The binder covered a mixed surface of helices and loops on MT3445, an uncharacterized methyltransferase from Mycobacterium tuberculosis. The site included nonpolar helical residues near the start of the target chain, an adjacent histidine and tryptophan, a charged loop, and a later stretch where a helix ran into a loop.

Target sequence: MTCSRRDMSLSFGSAVGAYERGRPSYPPEAIDWLLPAAARRVLDLGAGTGKLTTRLVERGLDVVAVDPIPEMLDVLRAALPQTVALLGTAEEIPLDDNSVDAVLVAQAWHWVDPARAIPEVARVLRPGGRLGLVWNTRDERLGWVRELGEIIGRDGDPVRDRVTLPEPFTTVQRHQVEWTNYLTPQALIDLVASRSYCITSPAQVRTKTLDRVRQLLATHPALANSNGLALPYVTVCVRATLA

Starting design, a 68-residue minibinder: MDVVEVFDEFIEKAKKKFPSFDFESIKDRIKEAKEFFKEEYGDLDPKEILEFLKFYFFFNFGMPPYID

In silico complex, binder last:
Amino acid sequence: MTCSRRDMSLSFGSAVGAYERGRPSYPPEAIDWLLPAAARRVLDLGAGTGKLTTRLVERGLDVVAVDPIPEMLDVLRAALPQTVALLGTAEEIPLDDNSVDAVLVAQAWHWVDPARAIPEVARVLRPGGRLGLVWNTRDERLGWVRELGEIIGRDGDPVRDRVTLPEPFTTVQRHQVEWTNYLTPQALIDLVASRSYCITSPAQVRTKTLDRVRQLLATHPALANSNGLALPYVTVCVRATLA
Amino acid sequence: MDVVEVFDEFIEKAKKKFPSFDFESIKDRIKEAKEFFKEEYGDLDPKEILEFLKFYFFFNFGMPPYID
């Protein structure tokens, strides 16, 4: 379906919702590892539509969600009406000094300016508080997953394996959680189509991309005679403590 | 400014705004996006082109849409 130029800006809010609904959640092990044992109040920084926020609220935590995109927060507020959701950036966090036990950043740290964001995160954390960073990446050790990444681009920010967290953060630790997203071939096609929907790609490019994915799913030896896809992910976590 | 100039300026601003992101890793997709904008949006004014660039890069790469 080809959208008109006029329709592109009118549909941003609905496109944001569909885009975020299609993204995977976070495994419980990763969240447990990121959070301090005694955490009570947590900032979800760059919360988007609230995928991580939801997991934190379900744990009974006092969660504040911050995101710079109003349309993201509209979706988050609809899903989590009891949660405090504030417009803001990592470089200017709308919270008081020493107000949270942990700051978690999912899928977003590679977009911040660390020179500005590190002081702001340190400011809002209580003494001994934790910064946790998390990314979901497709596991390209499997050949068809690597070929998929060549067609549609990679989730990953190559910096996440090399993330350093400077003073005042200490005790930088890393963790990975391997897990599998089970989906049908059609569900994967639909996911790819939602990311290259009419607002973001010409019809010819979208059709070519979708055809290449269909061909991969139909012909790759690892996927032959399969009605389901086991799409492996690695959730990469980094945590550090405010000194 | 024509669509090419707006596009190139957007990319240079994005590289400055997001110093931790590896733009080289997506260089071929940036080239594809540039051709798309030339073909589809060459007749729009610069403000409209900028808004569509923000949406395009948000949906394709997750780039926060606050360049300028």

All structures and binding effects described here, however plausible, were computed rather than measured. Each candidate was made by editing the baseline, the best binder at that point, and was compared with it.

The first candidate carried F36W in the binder's second helix, where the phenylalanine had rested against target S201 and P202. Compared with the baseline, it produced equivalent predicted binding and was not kept. The tryptophan retained both contacts and reached target T200, which also formed a hydrogen bond with binder N60. The site apparently had room for a larger ring but did not reward it.

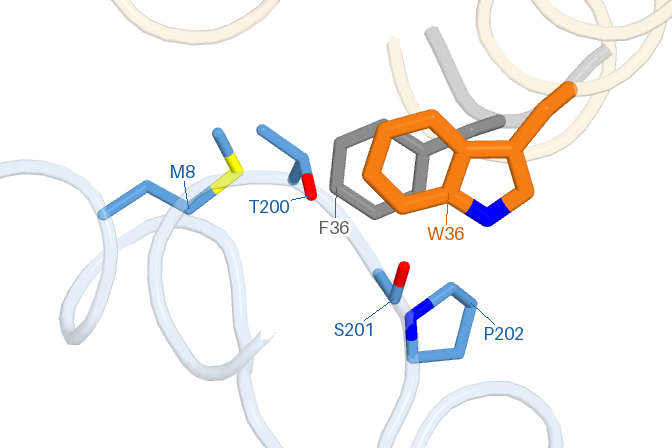
Binder edit F36W is shown with target M8, T200, S201 and P202, with the old side chain in gray, the new one in orange and target residues in blue. The close-ups each come from a single predicted structure, whose polar contacts are dashed; the text counts only contacts that most of the models share.

F55M replaced a third-helix ring that lay against target F12 and I199. Relative to the baseline, predicted binding was essentially unchanged, and the edit was set aside. Methionine touched the same residues, although binder F52 lost contact with target M8. A flexible nonpolar chain seemed able to stand in for the ring.

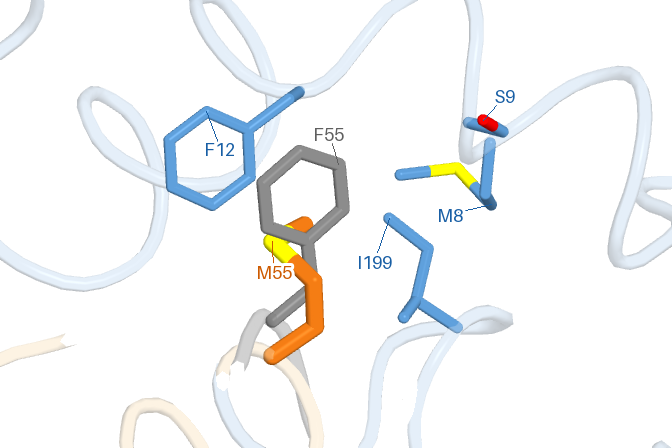
Binder edit F55M is shown with target M8, S9, F12 and I199.

F36Y+F52L+F59L changed three binder phenylalanines: F36 had touched target S201 and P202, F52 target M8, and F59 target F12, A15 and Y19. The candidate was predicted to be affinity-neutral and was not adopted. The tyrosine hydrogen-bonded to the target backbone at I199 and S201, binder L52 met target M8 and S9, and binder L59 met target A18, Y19, R195 and I199. Leucine plausibly preserved enough nonpolar packing, though opposing effects could have cancelled.

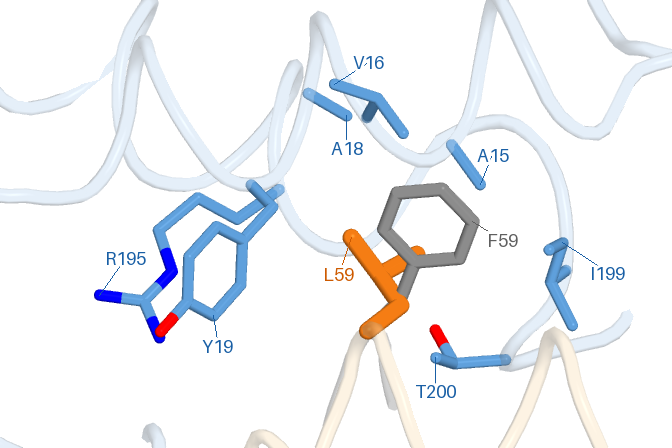
Binder edit F59L is shown with nearby target residues, including A18, Y19, R195 and I199.

In F18Y+R29E+F59L, binder F18 had leaned on target W111, binder R29 had no consistent partner, and binder F59 had covered target F12, A15 and Y19. The prediction was that this binder was probably looser than the baseline, and it was dropped. It could not be placed reliably on the target, so contacts offered no explanation. A hydroxyl beside the tryptophan or the charge reversal might have been responsible, but neither was tested alone.

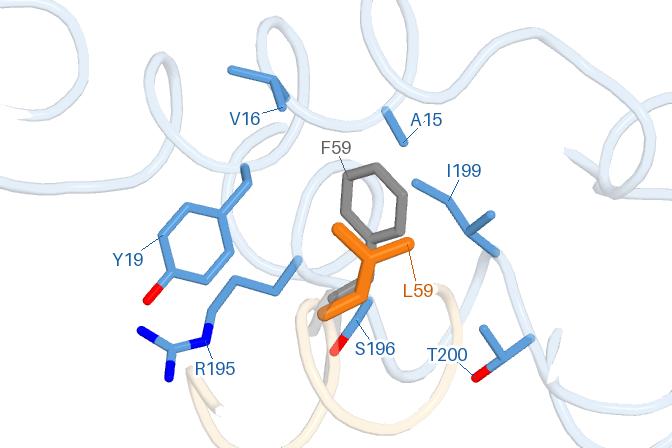
Binder edit F59L is shown with nearby target residues, including A15, V16, Y19 and I199.

F52Y added a hydroxyl to the third-helix ring that touched target M8. Applied to the baseline, it yielded a binder predicted to be equivalent, and it was not retained. The tyrosine kept that contact, reached target T2, C3 and I199, and hydrogen-bonded to the backbone of C3, while binder F59 lost target Y19. Contacts with a potentially mobile chain end may have been worth little.

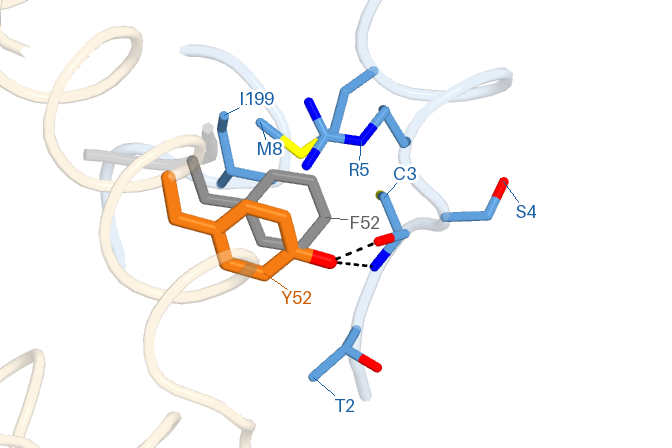
Binder edit F52Y is shown with target T2, C3, S4, R5, M8 and I199.

F59Y made the same substitution farther along that helix, against target F12, A15 and Y19. Computationally, this candidate bound comparably to the baseline, which stayed in place. The tyrosine touched target A15 and hydrogen-bonded to its backbone, and the binder shifted. Binder D22 gained a salt bridge with target R160 but approached the like-charged D161, and binder Y56 left target T200. These gains and losses may have balanced.

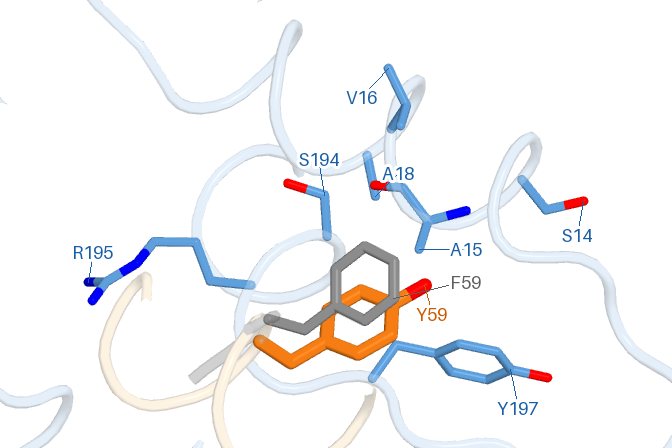
Binder edit F59Y is shown with nearby target residues, including A15, A18, R195 and Y197.

Y56H replaced a third-helix tyrosine that sat against target T200. It produced about the same modelled binding as the baseline and was not carried forward. Histidine kept the contact and added a hydrogen bond to the threonine, while binder F58 and F59 both lost target Y19. The new bond may only have repaid the cost of removing water from its polar partners.

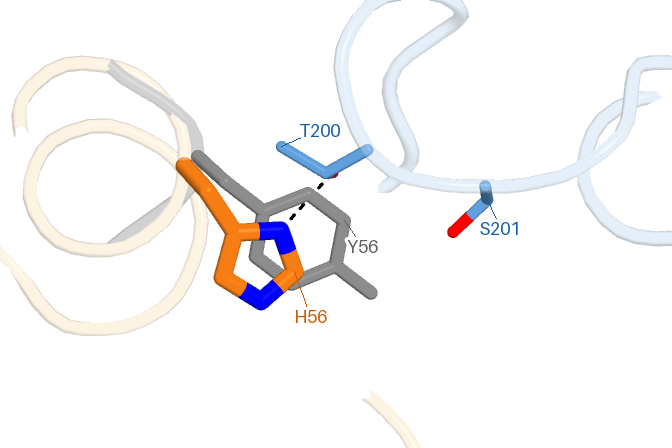
Binder edit Y56H is shown with target T200 and S201.

M63F altered the loop after the binder's third helix, where methionine lay on target W111. Predicted binding deteriorated relative to the baseline, and the edit was rejected. No dependable arrangement of the complex emerged. Because both side chains are nonpolar, shape was the likelier cause: a rigid ring may not have fitted against the tryptophan as methionine could.

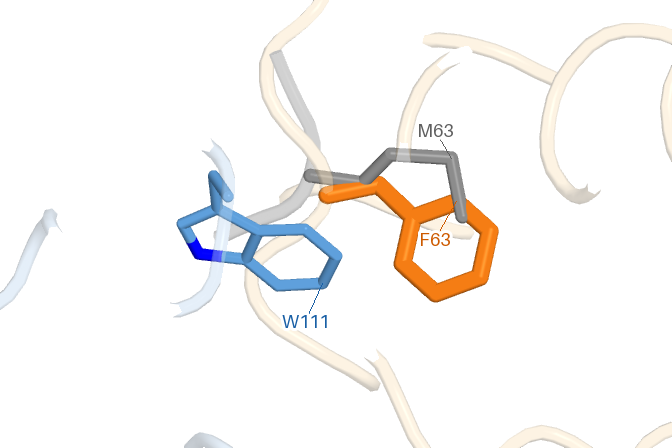
Binder edit M63F is shown with target W111.

F58E put glutamate in place of a third-helix ring surrounded by target F12, V16, Y19, I69 and M72. The candidate was classed as affinity-reducing in the prediction and was discarded. Its position on the target was uncertain. The edit presumably removed extensive hydrophobic packing and introduced a charge that would be costly to bury there.

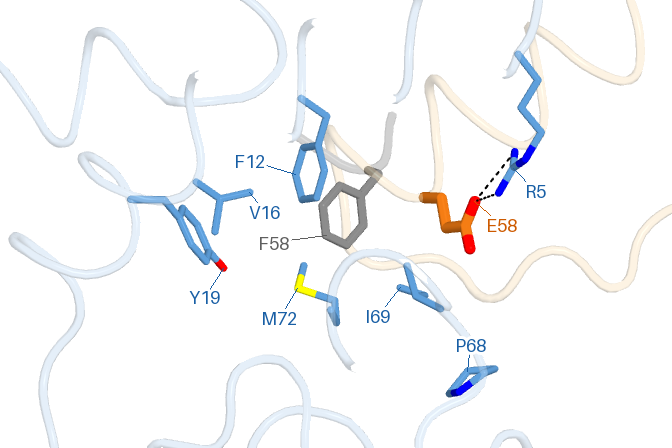
Binder edit F58E is shown with nearby target residues, including F12, V16, Y19, I69 and M72.

Y41E introduced glutamate at a binder loop position that had only grazed target M8 and I199. The modelled binder was on par with the baseline and did not replace it. The glutamate found no lasting target contact. Unlike a charge at binder position 58, it could probably remain in water.

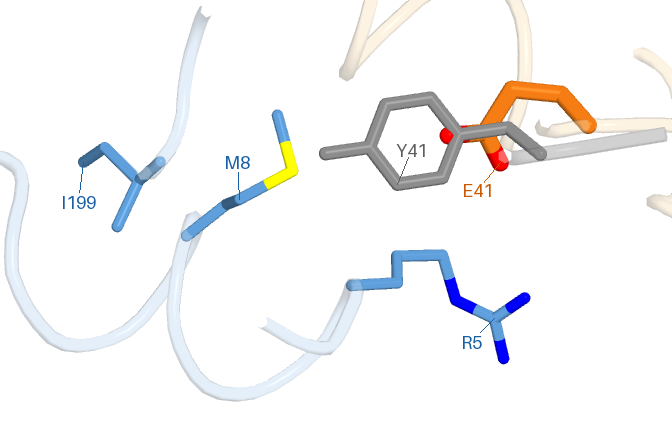
Binder edit Y41E is shown with target R5, M8 and I199.

F52L, now on its own, reduced the size of the side chain touching target M8. It yielded a binder of equivalent predicted affinity and was left out. Leucine maintained the contact, and binder D45 gained a salt bridge with target R5. The similar results for phenylalanine, tyrosine and leucine suggested that this contact depended little on side-chain shape.

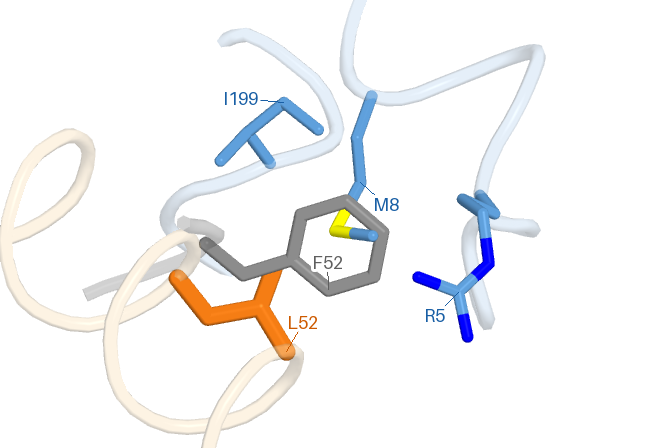
Binder edit F52L is shown with target R5, M8 and I199.

S20N lengthened a binder loop residue that rested against target H110. Computationally, the candidate bound favorably compared with the baseline, and it became the new baseline. Asparagine kept that contact, reached target P114 and hydrogen-bonded to the backbone of target W109. Its amide probably spanned a gap that the shorter serine could not, while adding little bulk.

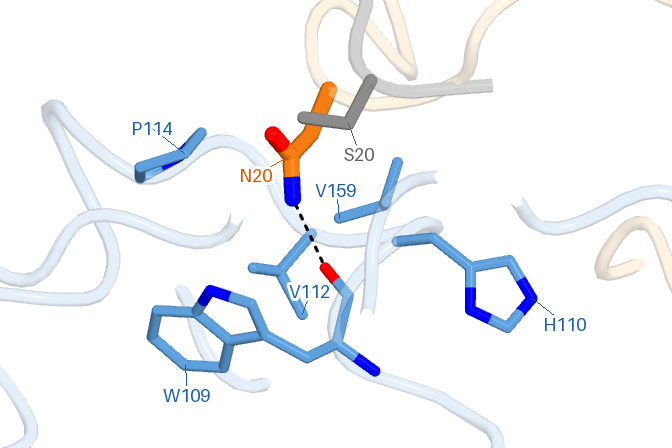
Binder edit S20N is shown with target W109, H110, V112, P114 and V159.

Y66N replaced a loop tyrosine near the binder's C terminus that had touched target P68. Compared with the S20N baseline, it produced tighter predicted binding and was carried forward. Asparagine lay against target I69 instead, and binder P65 gained contact with target F12. The smaller residue may have let the tail settle more comfortably, although the same proline contact had appeared with F52L without benefit.

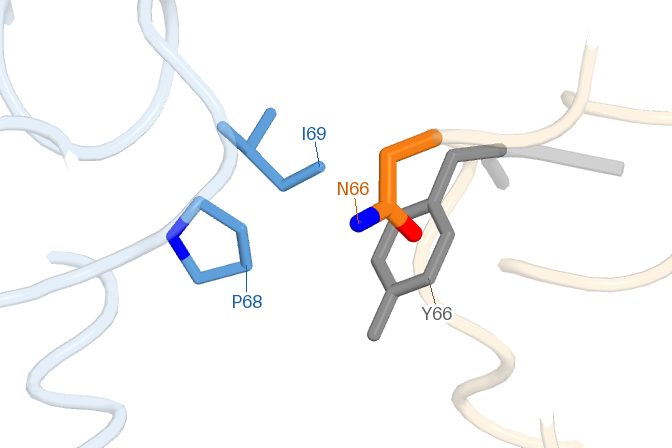
Binder edit Y66N is shown with target P68 and I69.

F36Y was then tested singly, at a ring that in this baseline touched target I199, T200, S201 and P202. Predicted binding remained about the same, so phenylalanine stayed. Tyrosine hydrogen-bonded to the backbone of target T200 but left I199, and binder F58 and P65 lost target F12. The lost packing may have offset the polar gain.

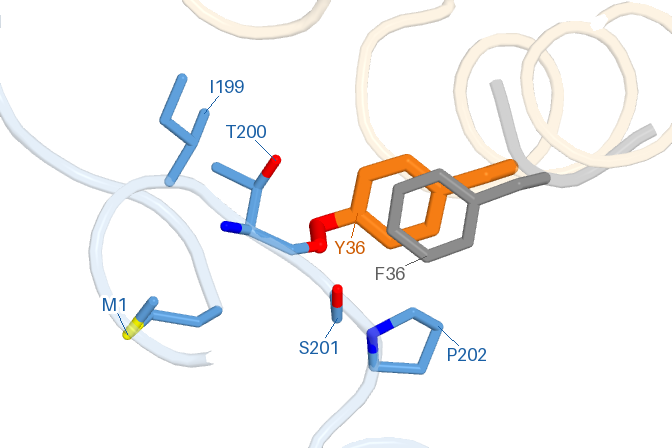
Binder edit F36Y is shown with target M1, I199, T200, S201 and P202.

N20K+D22N+M63F changed three binder loop residues. The asparagine had bonded to target W109 and touched H110 and P114, the aspartate had brushed target P158 and R162, and the methionine had lain on target W111. The candidate was predicted to be strongly affinity-reducing and was rejected. Its binding geometry could not be established. M63F had already been unfavorable alone, and removing the asparagine amide may have added to the cost, but the contributions could not be separated.

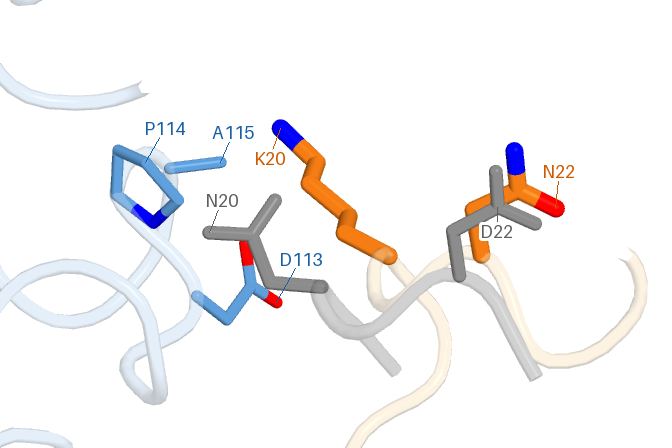
Binder edits N20K and D22N are shown with target D113, P114 and A115, with the old binder laid onto the new pose.

A33G+F55M+F59L spanned the binder's second and third helices. Binder A33 had no regular target contact, F55 had touched target F12, Y197 and I199, and F59 target A15, Y19 and T200. The modelled binder was tighter than the baseline, and all three edits were kept. Glycine likewise had no steady partner, methionine retained target F12 and I199, and leucine met target A15, Y197 and T200. The slimmer side chains may have fitted better together, or glycine may have acted through the fold. F55M and F59L had each appeared in a neutral candidate, and no single edit could be credited.

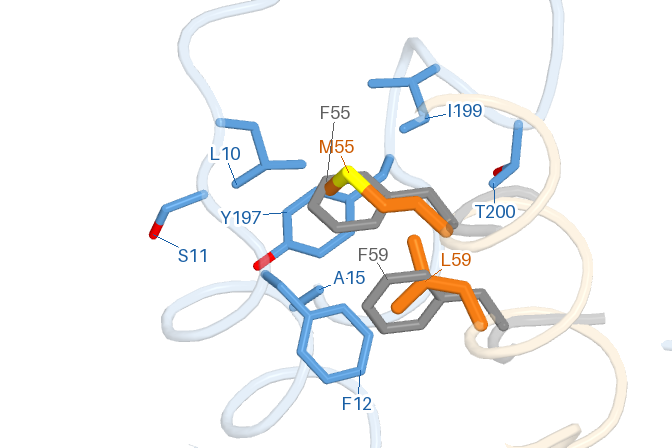
Binder edits F59L and F55M are shown with nearby target residues, including F12, A15, Y197, I199 and T200.

F58E was applied to this updated baseline, in which the ring contacted target F12, V16, Y19 and M72. It yielded a binder predicted to be far looser and was discarded. The complex could not be modelled with any certainty. Losses in both backgrounds supported the inference that this hydrophobic patch accommodated a carboxylate poorly.

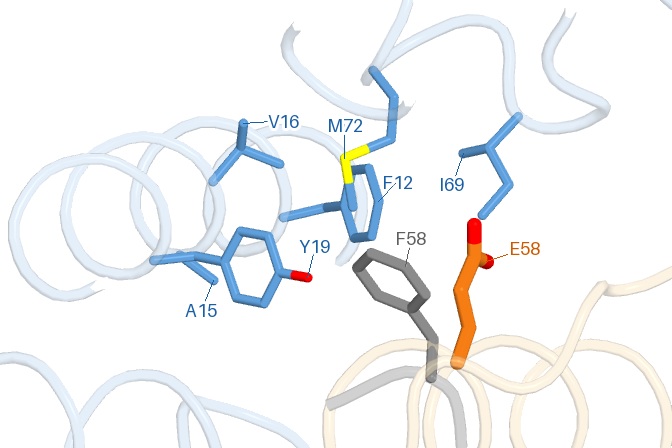
Binder edit F58E is shown with target F12, A15, V16, Y19, I69 and M72.

N20Y replaced the asparagine that bonded to the backbone of target W109 and touched H110 and P114. Computationally, the candidate bound far less favorably than the baseline, and it was not kept. Tyrosine touched all of those residues, but its hydrogen bond went to the backbone of target T164. Elsewhere, target R5 lost its salt bridge with binder D43 and its contact with binder L44. The bulky ring may have both sacrificed a well-placed bond and disturbed the seating of the binder.

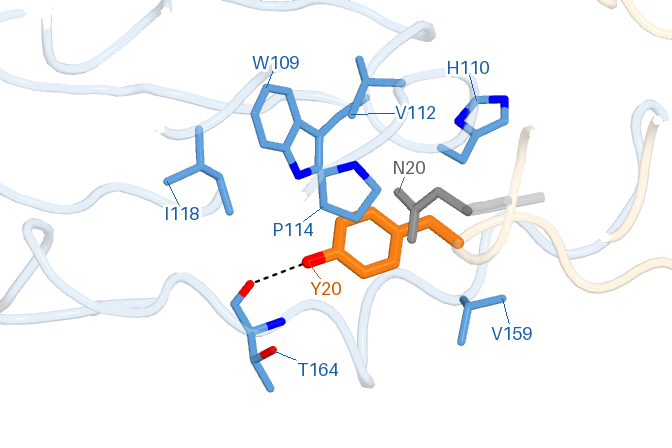
Binder edit N20Y is shown with nearby target residues, including W109, H110, P114 and T164.

The best design overall carried S20N+A33G+F55M+F59L+Y66N. It was predicted to bind far better than the starting design, and its interface was modelled with confidence.

Final sequence: MDVVEVFDEFIEKAKKKFPNFDFESIKDRIKEGKEFFKEEYGDLDPKEILEFLKMYFFLNFGMPPNID

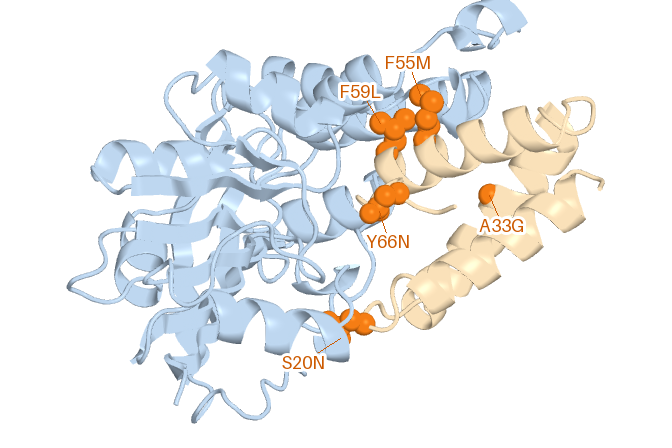
The whole final complex is shown with the target in pale blue, the binder in pale orange and the side chains that differ from the start as orange spheres.

Taken together, the predictions favored a nonpolar face on the binder's third helix. Binder F58 covered target F12, V16, Y19 and M72, flanked by binder M55 against target F12 and I199 and binder L59 against target A15, Y197 and T200. The methionine and leucine were advantageous only as a set with A33G. Binder F18, F21, M63 and P64 formed a second cluster around target W111, supported by a hydrogen bond from the backbone of binder G62. Beside it, binder position 20 favored a compact amide able to reach the backbone of target W109, and in the binder's tail, position 66 favored asparagine over tyrosine.

Other binder positions were more permissive: 36 accepted any of the aromatic residues tried, 52 an aromatic residue or leucine, 56 histidine and 41 glutamate. Extra hydrogen bonds from positions 36, 52, 56 and 59 brought no predicted gain. The predictions disfavored glutamate at binder position 58, phenylalanine in place of the flexible methionine at 63, and a bulky tyrosine at 20.